# Fitting a nanobody to a fungal acetyltransferase

The site on this *Colletotrichum* acetyltransferase posed a problem of mixed chemistry. Leucine, isoleucine and proline side chains lay among charged residues and exposed backbone groups, so a binder had to cover nonpolar surface without depriving polar atoms of partners. All structures and binding effects described here were computed, and however plausible, none was measured.

Target sequence: MPTSSALILKPATLEDVPALTEVWFAAFAHDPEISRLWPDTPRVRAWWDDANRGDILGKPFQRFVKVVDPGAADARGRPRIAAWAKWDTSMPAERGRRYPSWCEDMPAEVCDAFIGKEEKERGRVMGDEAHYCELPLHPVRVAC

Starting nanobody: EVQLVESGGGLVQAGGSLRLSCVASGIDIEENQLAWYRQPPGNERDWVATIYKEETYYADSVKGRFTVSRDNAKNTLYLQMNSLEPEDTATYYCWDHNEFIWGQGTLVTVSS

Residues were numbered sequentially along each chain, not by an antibody scheme. All three of the nanobody's complementarity-determining regions (CDRs) met the target, while its framework residues Tyr37, Trp47 and Trp102 lay against target Leu57, Gly58 and Pro60. Each step mutated the best design so far, called the parent.

## Step 1: N98K and F100Y

The CDR3 mutations N98K and F100Y ranked worse than the parent and were dropped. Binder Asn98 had only grazed target Pro11 and Thr13, while Phe100 rested against target Arg63. An added positive charge may have been unwelcome near that arginine, but the variant could not be placed reliably enough to tell.

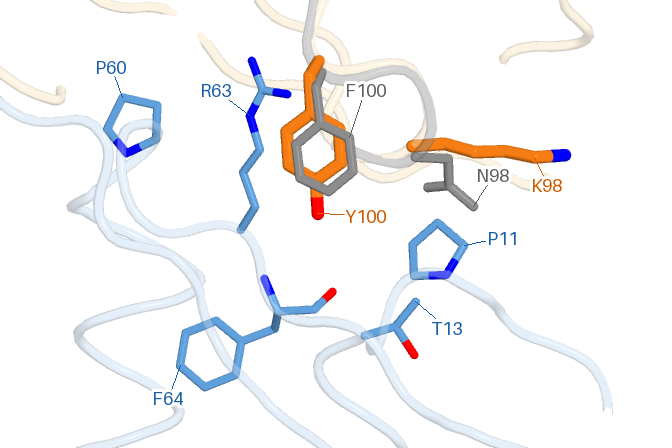
N98K and F100Y are shown with old side chains in gray, new ones in orange, and target residues, including Pro11, Thr13 and Arg63, in blue. Only one of the repeated predictions is pictured each time, with dashes for its possible hydrogen bonds; only those that persist from model to model count as bonds in the text.

## Step 2: Q33Y and Y52F

With Q33Y in CDR1 and Y52F in CDR2, the nanobody was predicted to bind far worse, so the parent stayed. Binder Gln33 had hydrogen-bonded to the backbone of target Leu14, and Tyr52 to target Thr13 and Glu15. The mutations removed both the amide and that tyrosine's hydroxyl. No dependable pose emerged, and neither loss could be blamed alone.

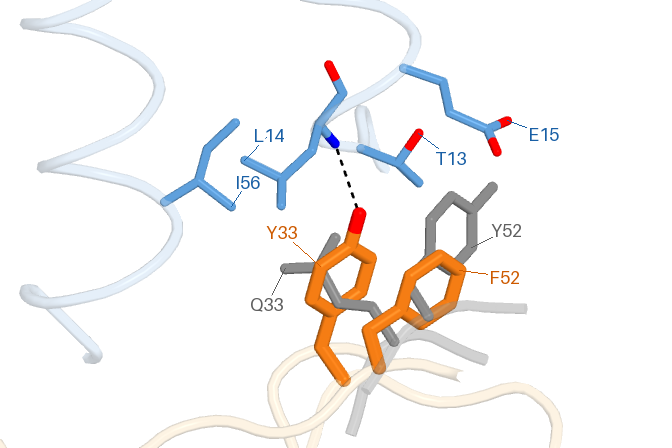
Q33Y and Y52F appear beside target Thr13, Leu14, Glu15 and Ile56.

## Step 3: Q33V and H97M

Combining Q33V with H97M in CDR3 ranked far worse, and both were discarded. Binder Gln33 and His97 had hydrogen-bonded to the target backbone at Leu14 and Ala12, respectively. Valine and methionine side chains cannot donate hydrogen bonds, so the variant plausibly lost these anchors, although its placement was uncertain.

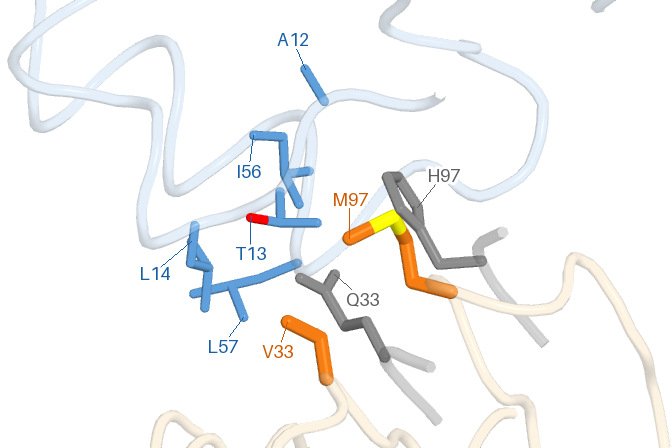
Q33V and H97M are drawn with target Ala12, Thr13 and Leu14.

## Step 4: Y52W and Y57R

The CDR2 pair Y52W and Y57R ranked far worse and was not kept. Binder Tyr52 had fitted against target Thr13 and Glu15, and Tyr57 had covered target Leu14 and Leu57. Tryptophan may have been too bulky, or charged arginine a poor neighbor for leucines, but no trustworthy pose distinguished these possibilities.

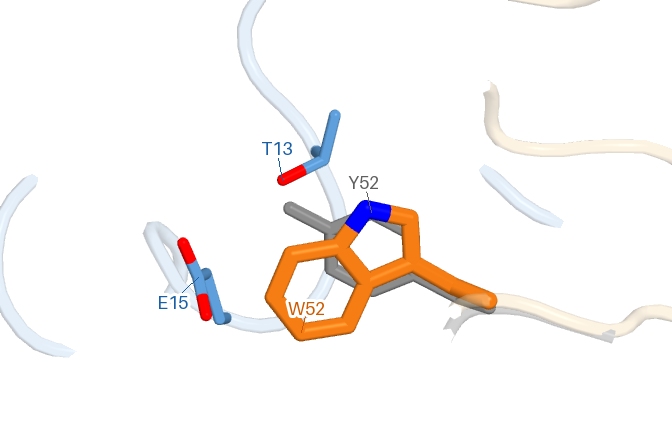
Y52W is laid onto the parent's pose beside target Thr13 and Glu15.

## Step 5: W95M and F100E

Introducing W95M and F100E in CDR3 left predicted binding about the same, and the parent was retained. Binder Trp95 had leaned on target Pro60, whereas Met95 made no lasting contact. Glu100 replaced the phenylalanine's packing against target Arg63 with a salt bridge and also reached target Pro11. A gain at one position may have offset a loss at the other.

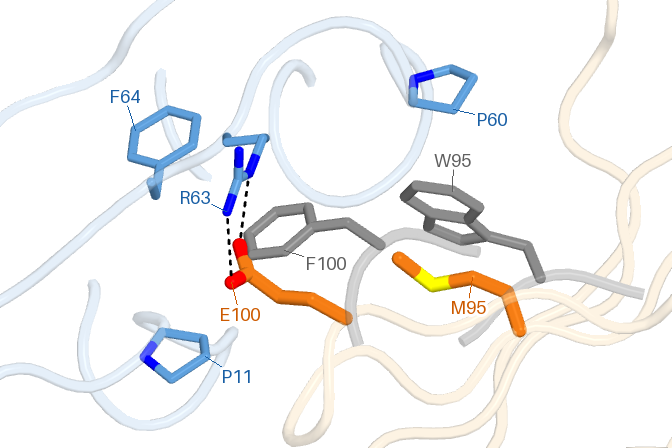
W95M and F100E appear with target Pro11, Pro60 and Arg63.

## Step 6: Q33L, Y52L and F100Y

A variant carrying Q33L, Y52L and F100Y ranked worse and was set aside. Leucines could not reproduce the side-chain hydrogen bonds from binder Gln33 and Tyr52 to target residues 13 to 15, which may explain the decline. With the pose unresolved, it was unclear whether Tyr100 still met target Arg63.

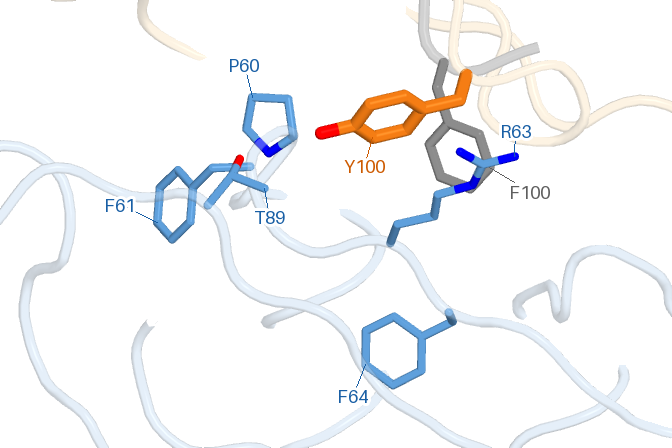
F100Y is shown near target Pro60, Phe61 and Arg63.

## Step 7: I29V and H97Y

Together, I29V and H97Y ranked better and defined a new parent. Binder position 29, in CDR1, had no persistent contact before or after. Tyr97 preserved the histidine's hydrogen bond to the backbone of target Ala12 but packed against target Ala12 and Ile56 instead of Thr13. Binder Phe100 also gained contact with target Pro60. A larger ring that reached nonpolar surface while keeping the bond was the likelier cause, though it was not tested alone.

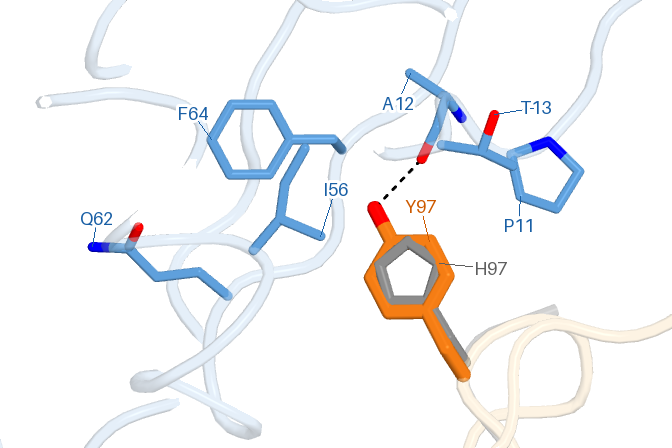
H97Y is drawn among target Ala12, Thr13 and Ile56.

## Step 8: E99R

The single mutation E99R left the ranking essentially unchanged and was not adopted. Neither glutamate nor arginine at this CDR3 position engaged the target consistently, which probably explains why reversing the charge mattered so little.

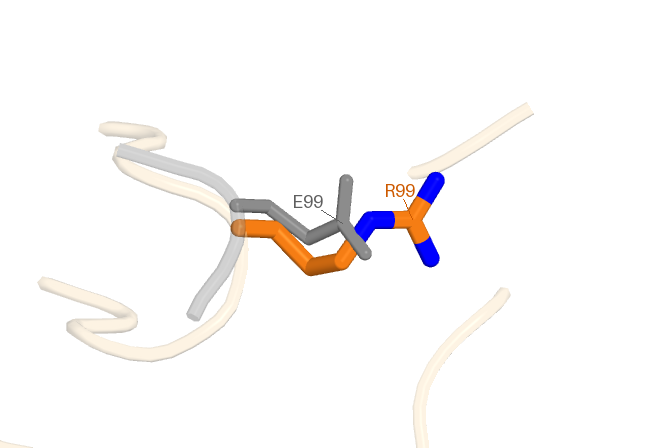
E99R is shown with no target residue close enough to draw.

## Step 9: Y52N, Y57F and Y97M

Predicted binding became far worse with Y52N, Y57F and Y97M, and the parent stood. In that parent, Tyr52 lay against target Thr13 and Glu15, Tyr57 covered target Leu14 and Leu57, and Tyr97 bonded to the backbone of target Ala12. Losing the rings at 52 and 97 seemed more disruptive than losing the hydroxyl at 57, but there was no reliable pose to confirm it.

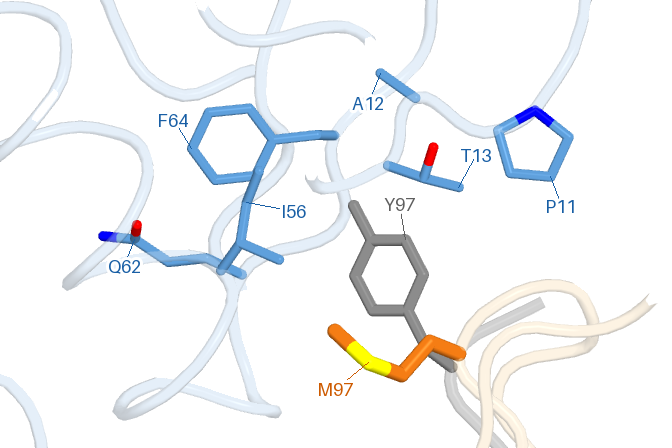
Y97M appears beside target Ala12, Thr13 and Ile56.

## Step 10: N32S

On its own, N32S ranked about level with the parent, which was kept. Shortening this polar CDR1 side chain made no evident difference at the interface, as neither asparagine nor serine held a contact with the target.

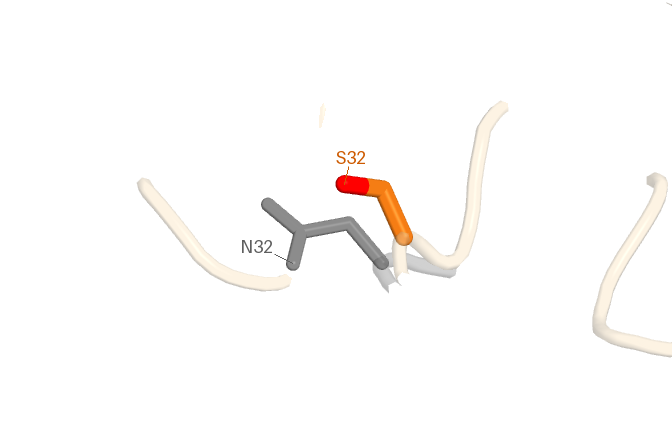
N32S is drawn without target residues, none being near enough.

## Step 11: Y52S, Y57R and Y97I

The combination Y52S, Y57R and Y97I ranked far worse and was rejected. The three binder tyrosines had together covered target residues 12 to 15, Ile56 and Leu57. The variant found no well-defined pose, perhaps because it lacked both their broad aromatic faces and the hydroxyl available to bond with target Ala12.

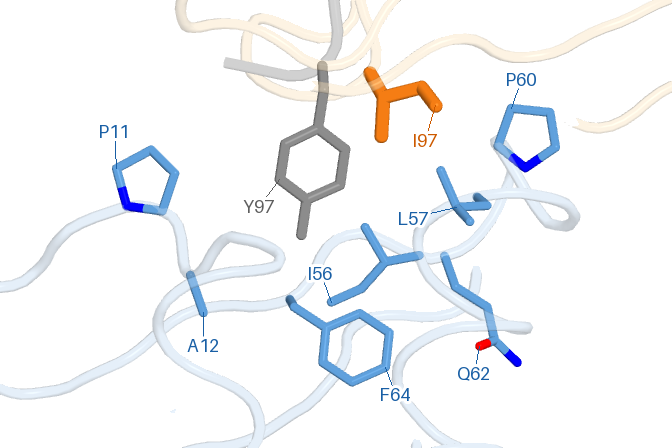
Y97I is shown with target Ala12, Ile56 and Leu57.

## Step 12: Y57S, Y97L and F100T

After Y57S, Y97L and F100T, the nanobody was predicted to bind far worse, leaving the parent in place. Binder Tyr57 had covered target Leu14 and Leu57, Tyr97 had met target Ala12 and Ile56, and Phe100 had spanned target Pro60, Phe61 and Arg63. Smaller side chains probably left these surfaces poorly covered, although their contacts could not be established.

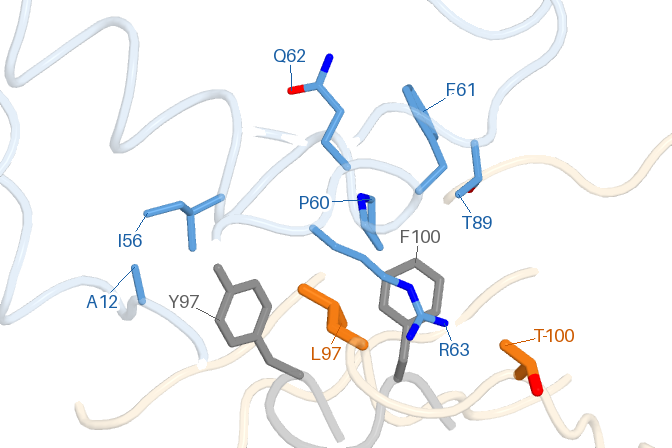
Y97L and F100T appear with target Ala12, Ile56, Pro60, Phe61 and Arg63.

## Step 13: Y52F, N98L and E99R

The set Y52F, N98L and E99R ranked better, and all three were carried forward. Binder Phe52 lay against target Thr13 and Leu14, where tyrosine had met Thr13 and Glu15. Leu98 settled onto target Pro11, which asparagine had merely brushed. Elsewhere, binder Tyr57 gained target Arg53, and Phe100 lost target Pro60.

Improved nonpolar packing was a reasonable explanation, though no single mutation could be credited. Tyr52 had already lost its original hydrogen bonds in this parent, so its hydroxyl may have been expendable. The result also cast suspicion on Q33Y in step 2, although the parents differed.

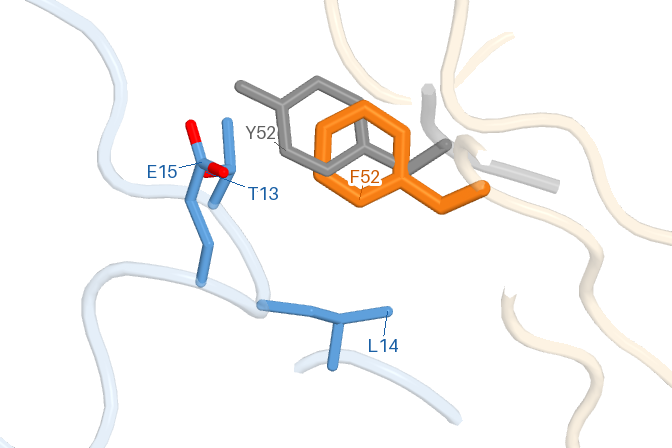
Y52F is drawn beside target Thr13, Leu14 and Glu15.

## Step 14: N32S

Repeated on the new parent, N32S ranked better and was kept. Position 32 still made no sustained contact, but binder Lys53 in CDR2 gained packing against target Glu15. An indirect adjustment of the loops was possible, yet the contacts did not clearly explain why the outcome differed from step 10.

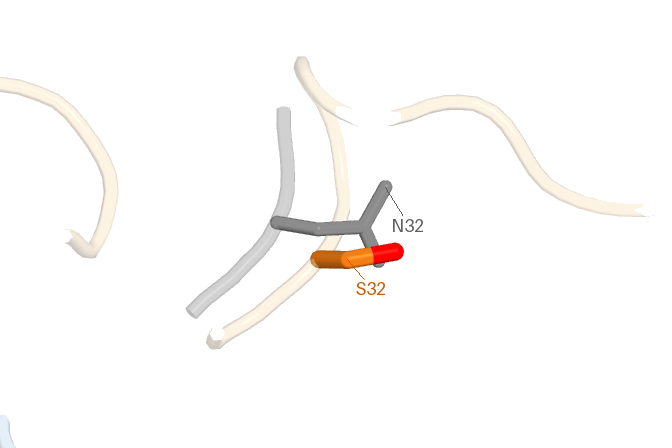
N32S appears with no target residue within drawing range.

## Step 15: Q33R, T50A and Y57H

The variant with Q33R, T50A and Y57H ranked far worse and did not replace the parent. Binder Gln33 had bonded to the backbone of target Leu14, Thr50 in CDR2 had touched target Leu57, and Tyr57 had covered target Leu14, Arg53 and Leu57. A long, charged arginine and two smaller side chains may have spoiled the fit around the leucines, but the pose remained undetermined.

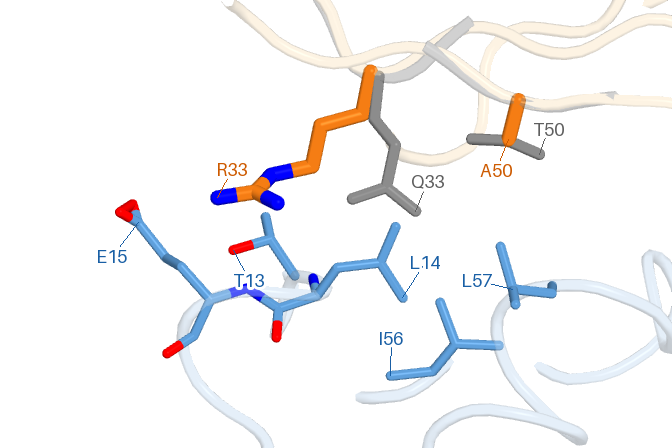
Q33R and T50A are laid onto the parent's pose near target Leu14, Ile56 and Leu57.

## What the target wants from a binder

The best design came from step 14 and carried I29V, N32S, Y52F, H97Y, N98L and E99R. It ranked far better than the start, and its interface was predicted with confidence.

Final nanobody: EVQLVESGGGLVQAGGSLRLSCVASGIDVEESQLAWYRQPPGNERDWVATIFKEETYYADSVKGRFTVSRDNAKNTLYLQMNSLEPEDTATYYCWDYLRFIWGQGTLVTVSS

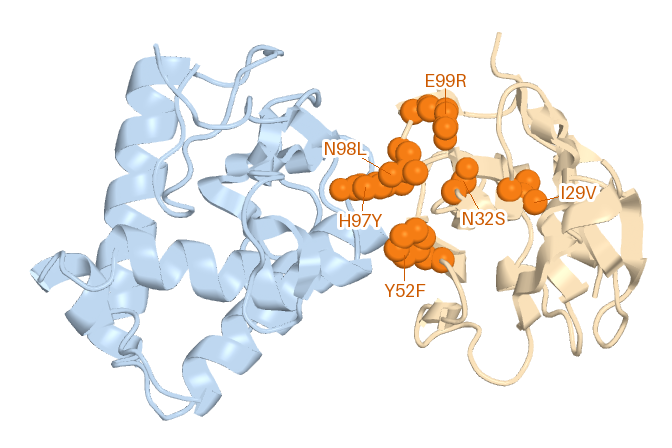
The final complex is shown with the target in pale blue, the binder in pale orange, and side chains that differ from the start as orange spheres.

The predictions favored hydrogen bonds to the target backbone, surrounded by aromatic packing. Binder Gln33, Tyr97 and Tyr37 supplied those bonds, to target Leu14, Ala12 and Leu57, respectively. Binder Phe52, Tyr57, Trp47 and Thr50 covered the patch around target Leu14 and Leu57, while Trp95, Phe100 and Trp102 gathered at target Pro60. Nonpolar Leu98 met target Pro11, and positive Lys53 formed a salt bridge with target Glu15. Lys53 and the framework contacts were never mutated, so their importance remained untested.

The predictions argued against replacing binder Gln33 or Tyr57, or putting nonaromatic residues at 52 or 97. Every such variant ranked worse or far worse, though each carried several mutations. Both variants with F100Y also ranked worse, whereas Glu100 was tolerated alongside Met95, and position 99 accepted either charge. Overall, they favored keeping the polar groups that reached the target backbone while extending nonpolar contact around them.